Q: The target is SUF system NifU family Fe-S cluster assembly protein, from a Verrucomicrobiota bacterium.
Target sequence: MMDIDELYQSIILDHSKRPRNFGELPPPATKGEGYNPACGDEVTVFVKEAPDHTVEQIRFTGQACAICMASTSLMTTQVKGKTVADALKLKESFVQFLTTEAEPPKGLGNLLALSGVKKFPQRLKCATLGWHAFSEALKNARD
Starting binder: REEIMRELYRLTGGRYSFREIEDFIFIMAMNGVFNEEYVKEFFDIDDERVAERFVELAKEYIAQ

Predicted structure:
């Protein structure tokens, strides 16, 4: 029998070892970079918006810890197909969930697998670095 | 702590860095699940006794 903690662990391990949407996108996709100077983690997120402002394509590259890889991989699966506005609300909800005592908000989906990061504050940057790079890519698309 | 990590490194056949091993152990601690099957799958370990020893040492590593 698989309980919720086992499911969460399997999701994290899967996404760290087999990251989804790994790779680059060519122009007109824009990119954003995230860098954690404390451990040297580095990610680049590539985003192409559809004319209706949904996240049409998203990919990422990087050299980073397993938690950062898993978090960024999960992010790409959660934001694809959402409007940019909804994707940024999801980022805000996720970051707030990890950094406060708030109950998990609706709509996090498989991002809830990362809930255990709250017990290890030193890993919070790992869990949010990809989201920061995503925001940067969106900002760069708008100049 | 270094002593435990060196043994963990040997158990994975020297194919994974200390950082990669530590990251995996933190993932187990995050969820509170120390599953030998996940150790076997992640590190491509066939030997059940090796996986059992890995879990034992991982718990010891976290306790420090």
Everything said here about structure and binding, outcomes included, is computed rather than measured. Take the substitution N31T, on helix 2 of the binder. How does it do?

A: It comes out ahead in the prediction and becomes the best design so far. N31 packs against the target's Y8 and Q9. T31 gives up Y8 but hydrogen-bonds to Q9 while still packing on it. A small side chain that is both polar and partly nonpolar may simply suit Q9 better.

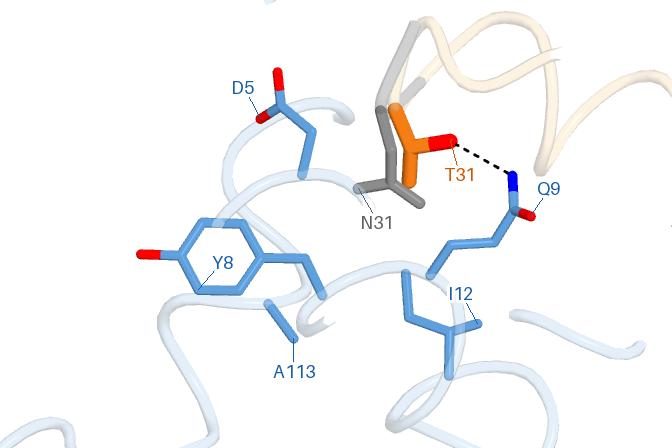
N31T in close-up, the old side chain gray, the new one orange, and target residues including Y8 and Q9 blue. These views use one predicted model apiece and draw its polar contacts as dashes; the text counts only contacts that most of the models share.

Q: Next is D23L, also on helix 2. What happens when that acid becomes a leucine?

A: Predicted affinity falls sharply, so the best design so far stays as it was. D23 forms a salt bridge with the target's R123, hydrogen-bonds to the backbone of A66, and packs on C65 and A66. The model cannot place L23 with any confidence. Leucine has no charge to offer R123, which probably accounts for much of the loss.

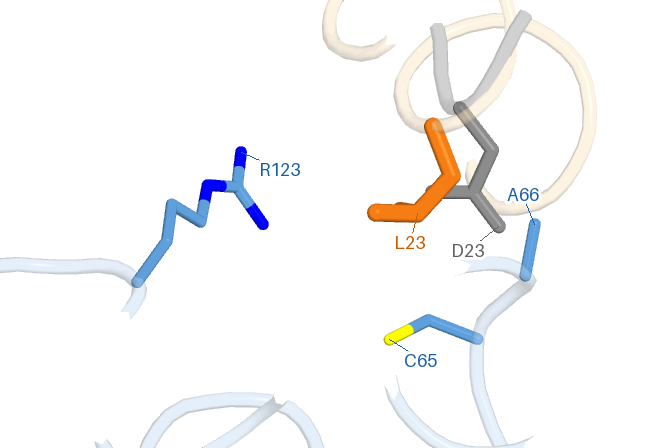
D23L beside the target's C65, A66 and R123.

Q: Now two substitutions together on helix 2, F24Y and M28D.

A: This candidate is much less likely to bind, by the model, and is dropped. Y24 still packs on the target's L13, as F24 does. M28 has only slight contact with Q9, whereas D28 hydrogen-bonds to it. So the local contacts look no poorer, but packing by R19, D23 and F26 is lost elsewhere. The pair cannot be split, and the contacts at the two sites don't explain the result.

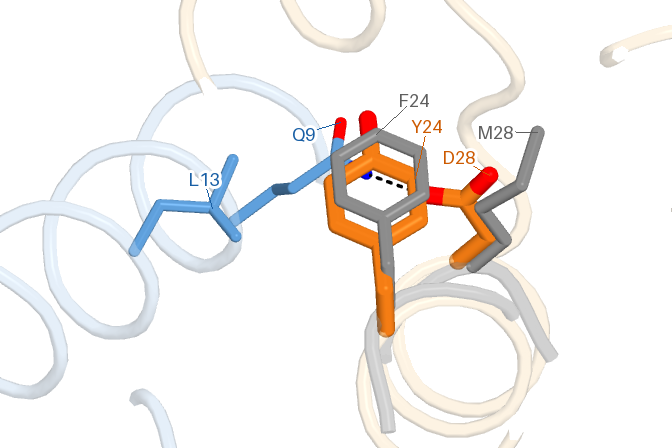
F24Y and M28D near the target's Q9 and L13.

Q: The next candidate pairs V33A, in the loop after helix 2, with F42M, on helix 3.

A: It comes out behind in the prediction, and neither substitution is kept. V33 packs on the target's D5, E6 and Q9, and its backbone hydrogen-bonds to Q9. A33 keeps the backbone bond but loses the packing on Q9. F42 packs on L13 and K17, while M42 reaches only K17. Both changes trim nonpolar contact, a plausible cause, though the blame can't be divided between them.

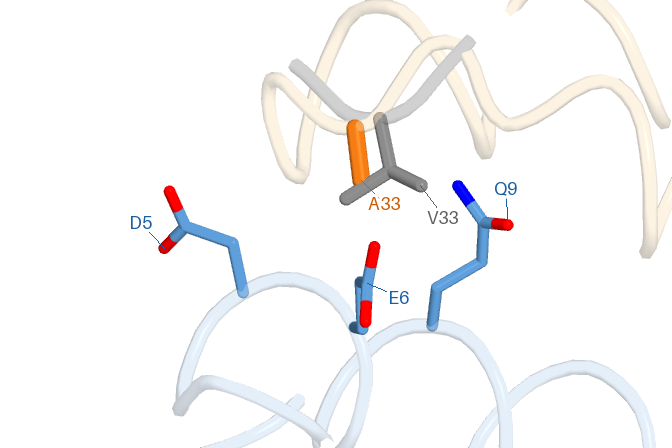
V33A beside the target's D5, E6 and Q9.

Q: Then R19I, near the start of helix 2, with F24K further along it.

A: Predicted affinity drops a long way, and the best design so far stands. R19 makes a salt bridge with the target's D41 and packs on C65; F24 packs on L13. Neither I19 nor K24 holds a lasting contact with the target. One substitution removes a charge that pairs with D41, and the other puts a charge where a nonpolar ring meets a leucine. Either could do the harm.

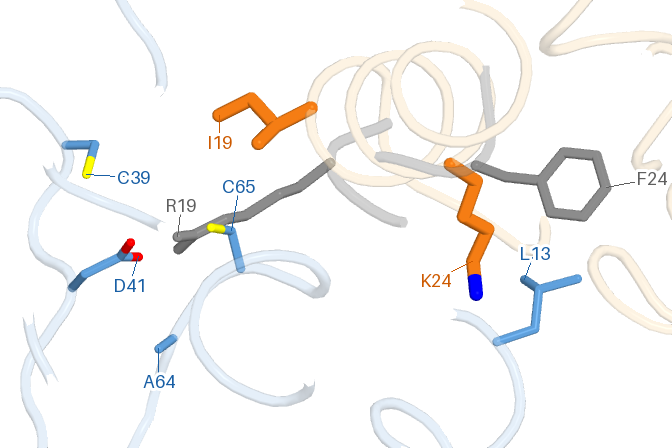
R19I and F24K near the target's L13, D41 and C65.

Q: M28R comes alone this time. Does a long, charged side chain help at that position on helix 2?

A: The model makes this candidate less likely to bind, so M28 stays. R28 does gain local contact, hydrogen-bonding to the target's Q9 and packing on it, where M28 has very little. Meanwhile F24 loses its packing on L13, and both F26 and I27 lose theirs on I67. The new polar contact may not repay that lost nonpolar packing.

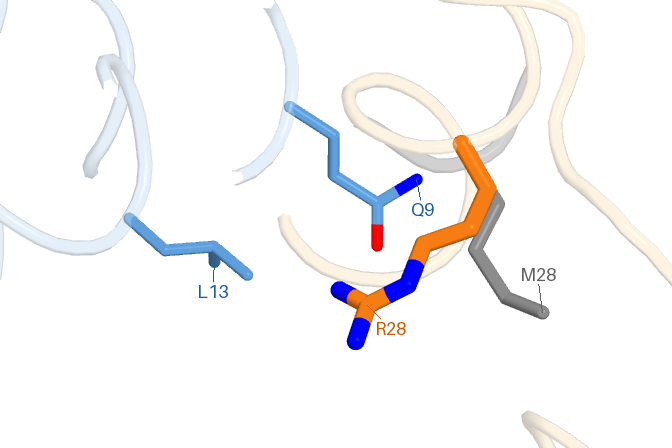
M28R beside the target's Q9 and L13.

Q: And I27H, in the middle of helix 2?

A: It falls far behind in the prediction and is not carried forward. I27 packs on three nonpolar target residues, I12, L13 and I67. The model finds no reliable position for H27. A polar ring is a poor match for such greasy surroundings, which is the likely reason.

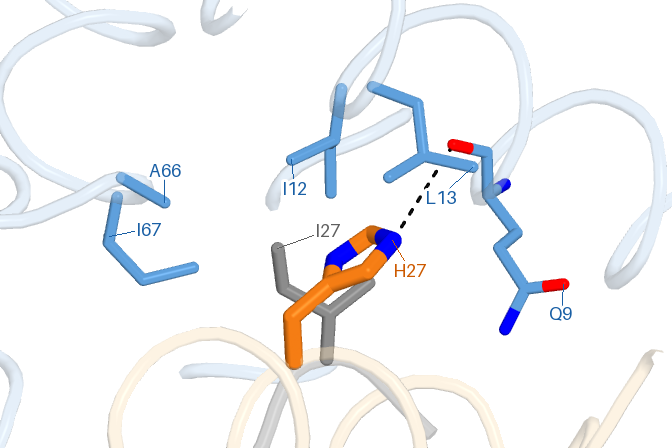
I27H among the target's I12, L13 and I67.

Q: F42A cuts a helix 3 side chain down to almost nothing. What does that cost?

A: Next to nothing: predicted affinity is about level, and the best design so far keeps F42. The phenylalanine packs on the target's L13 and K17, while A42 only grazes K17. The ring's contacts therefore seem to contribute little to the prediction here.

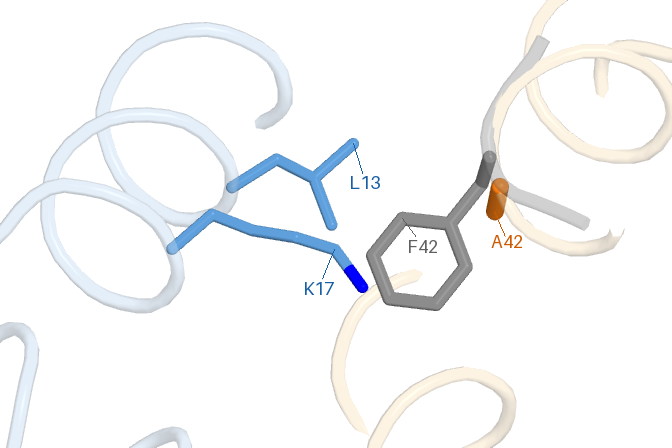
F42A beside the target's L13 and K17.

Q: Two more on helix 2: F26H and A29W.

A: The pair lowers predicted affinity, and the best design so far is unchanged. F26 packs on the target's I67, F120 and R123. H26 keeps only R123, through a hydrogen bond. W29 packs on F120, which A29 touches lightly. Losing F26's nonpolar contacts may outweigh what the tryptophan adds, but the two were not tested apart.

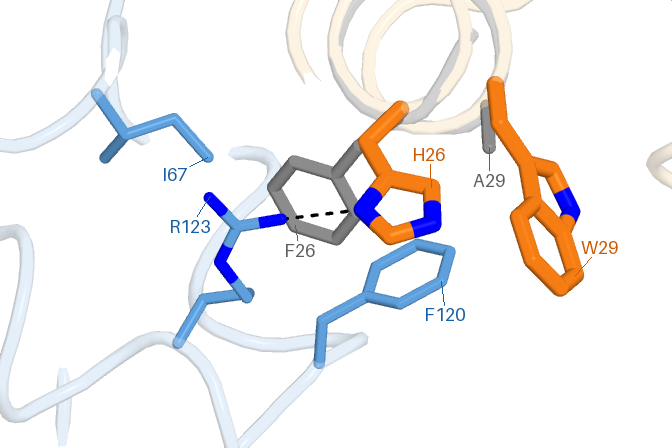
F26H and A29W near the target's I67, F120 and R123.

Q: What about I27L together with M28S?

A: This one is far less likely to bind, by the model, and goes no further. I27 packs on the target's I12, L13 and I67, and M28 lies close to Q9 without much contact. Neither L27 nor S28 can be placed with confidence. From this pair alone, it is unclear which substitution matters.

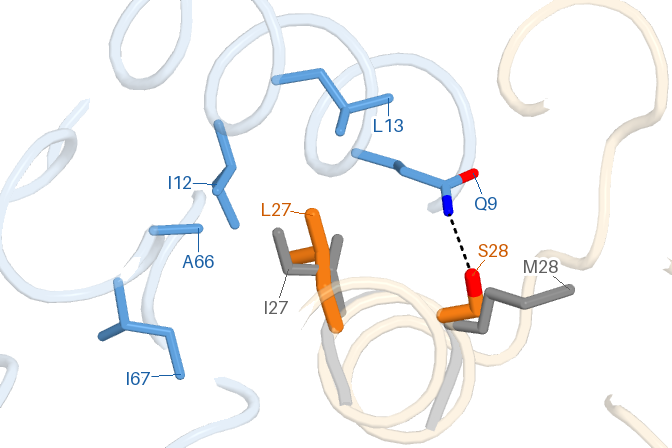
I27L and M28S near the target's Q9, I12, L13 and I67.

Q: M30L and T31Y, neighbours on helix 2, come next.

A: They leave the prediction essentially where it was, so M30 and T31 remain. L30 keeps the packing on the target's G116, V117 and F120 and the backbone hydrogen bond to K119, but loses I67 and L114. Y31 gains a great deal, packing on D5, Y8, Q9 and G116 and hydrogen-bonding to S115 and to the backbone of A113, S115 and G116. More contacts do not bring a better prediction here; losses at L30 may offset them.

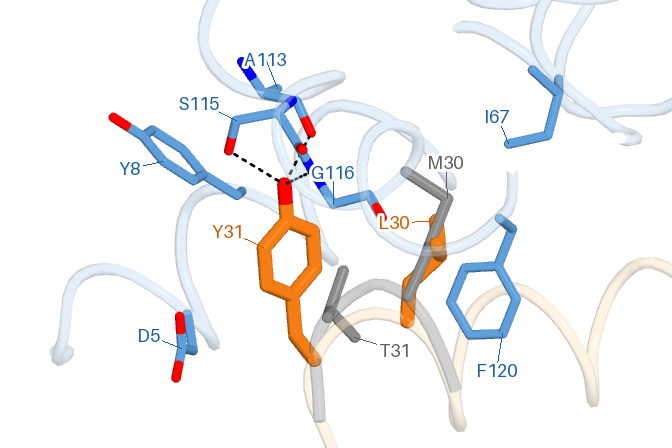
M30L and T31Y with target residues including Y8, I67, S115 and F120.

Q: Now I27L by itself.

A: Predicted affinity again falls heavily, and I27 is retained. L27 is placed this time, packing on the target's Q9, I12 and L13, but it loses I67. D23 also loses its contacts with A66, and R19 its packing on C65. Leucine is as nonpolar as isoleucine, so the difference probably lies in shape.

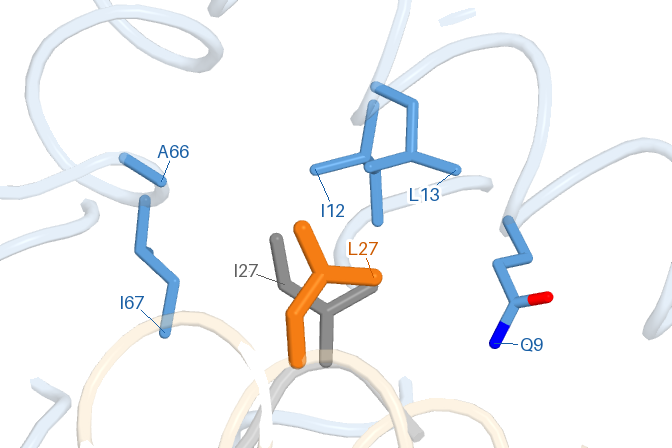
I27L among the target's Q9, I12, L13 and I67.

Q: The next candidate has T31N, which restores the starting residue, and F42L on helix 3.

A: It comes out behind, and both substitutions are left out. N31 still packs on the target's Q9 but lacks T31's hydrogen bond to it. L42 keeps the packing on L13 and K17, with a backbone hydrogen bond to K17. The lost bond at position 31 is the likelier cause, and N31 also trailed T31 when the two were compared alone.

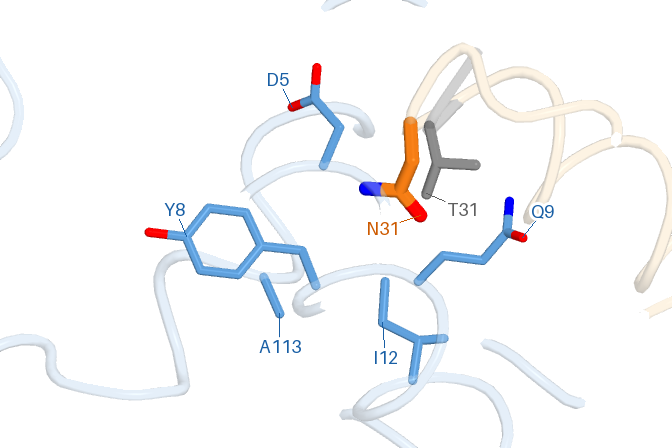
T31N near the target's Y8 and Q9.

Q: R19Y swaps a charged side chain for an aromatic one.

A: This candidate is more likely to bind, by the model, and is now the best design so far. R19 has a salt bridge with the target's D41 and packs on C65. Y19 gives up the salt bridge, packs on A64 and C65, and hydrogen-bonds to the backbone of C65. An aromatic ring with a hydroxyl can make both kinds of contact, which may compensate for the lost charge pair.

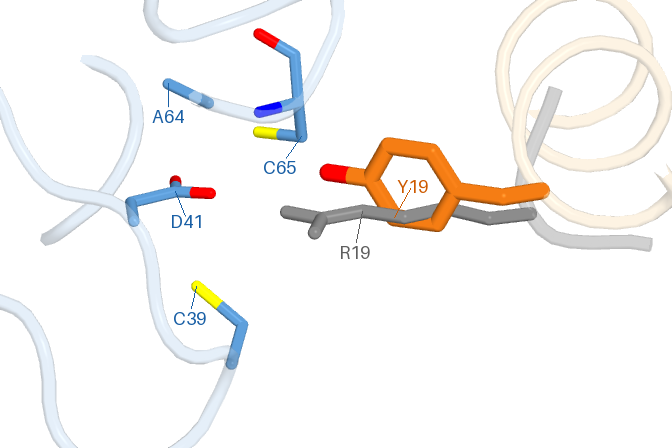
R19Y near the target's D41, A64 and C65.

Q: Both of the next substitutions are on helix 3: Y38V and F42Y.

A: Predicted affinity rises, and both are carried forward. Y38 hydrogen-bonds to the backbone of the target's E6 and packs on Q9, S10 and L13; V38 has only faint contact with Q9 and L13. Y42 keeps everything F42 has: packing on L13 and K17, and a backbone hydrogen bond to K17. The contacts don't explain the gain, and neither change can be credited alone.

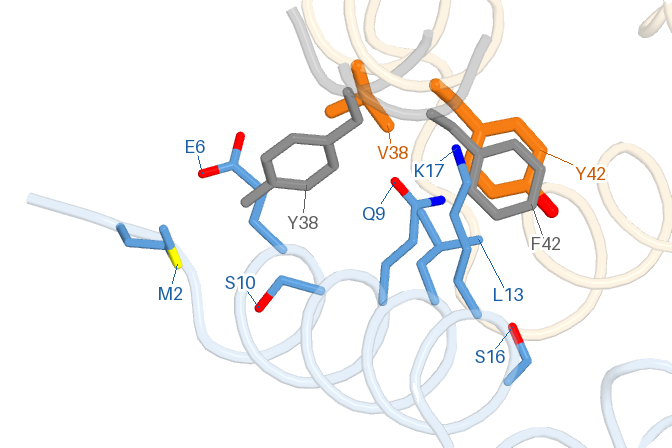
Y38V and F42Y near the target's E6, Q9, L13 and K17.

Q: Then F26Y with M30W, back on helix 2.

A: It lands far behind in the prediction and is rejected. Y26 packs only on the target's R123, losing I67 and F120. W30 keeps most of M30's packing and its backbone hydrogen bond to K119, adds R123, and loses I12. D23 also loses its salt bridge with R123. The bulk of tryptophan may disturb this crowded area, but the pair leaves that unproven.

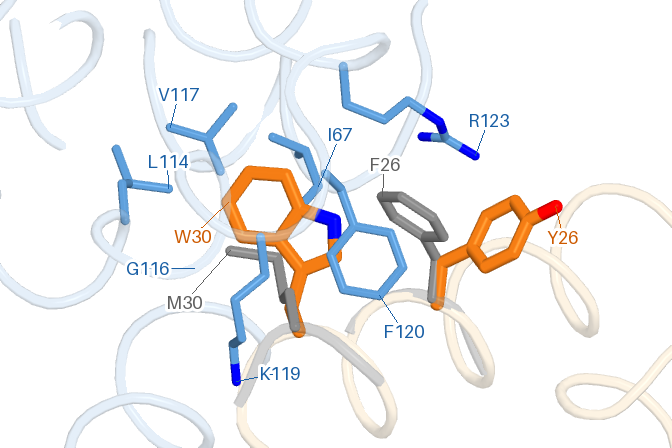
F26Y and M30W with target residues including I67, V117, F120 and R123.

Q: F26Y returns, now with Y19R, which puts the arginine back.

A: This candidate comes out ahead and becomes the best design so far. In the design it starts from, Y19 no longer holds a steady contact with the target; R19 restores the salt bridge with D41 and the packing on C65. Y26 loses I67 but packs on F120 and R123 and hydrogen-bonds to Q122. Regained charge pairing and the added polar contact are both plausible reasons, and their shares are unknown.

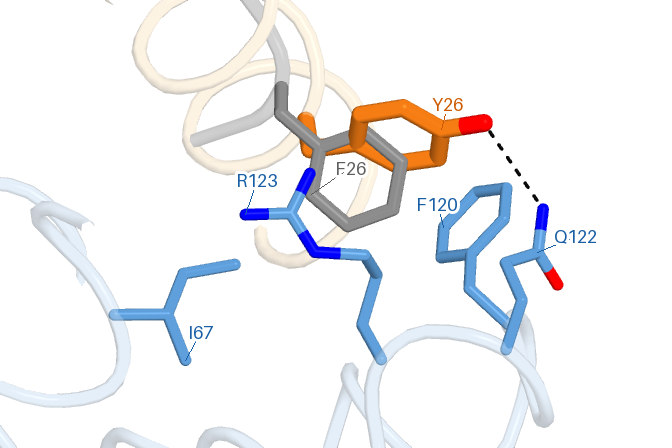
F26Y beside the target's I67, F120, Q122 and R123.

Q: Which design is best overall, and how does it differ from the start?

A: That last candidate is the best, and it is predicted to bind far better than the starting design. It carries F26Y, N31T, Y38V and F42Y, with R19 back in place.
Best design: REEIMRELYRLTGGRYSFREIEDFIYIMAMTGVFNEEVVKEYFDIDDERVAERFVELAKEYIAQ

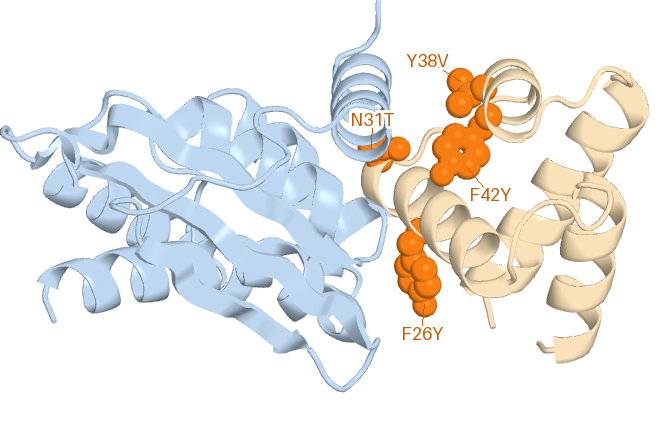
The whole complex, target pale blue and binder pale orange, with the side chains that differ from the start as orange spheres.

Q: So what does this target want from a binder?

A: The predictions favor a helix 2 that carries most of the interface. At its centre, I27 should stay isoleucine, facing the target's I12 and L13; leucine and histidine each cost a lot on their own. F24 beside it packs on L13, and a nonpolar ring looks sensible there, though its replacements were only tried in company.

At position 23, keep the acid that pairs with R123; leucine is strongly disfavored. Position 19 accepts arginine, which pairs with D41, or tyrosine, but isoleucine appeared only in a failing pair. Position 26 favors an aromatic ring against F120 and R123; tyrosine did well in one pair and badly in another, so its partner matters.

M30 packs well among I67, L114, G116, V117 and F120. Leucine may be tolerated, while tryptophan is a risk. Threonine at 31 suits Q9 better than asparagine. Arginine at 28 is best avoided, even though it contacts Q9. V33 in the loop is worth keeping, with some doubt, since alanine was tested only alongside another change.

Position 42 is forgiving: alanine matches phenylalanine, and tyrosine is in the best design. Above all, the predictions favor preserving the nonpolar core and its flanking charge pairs over simply adding contacts.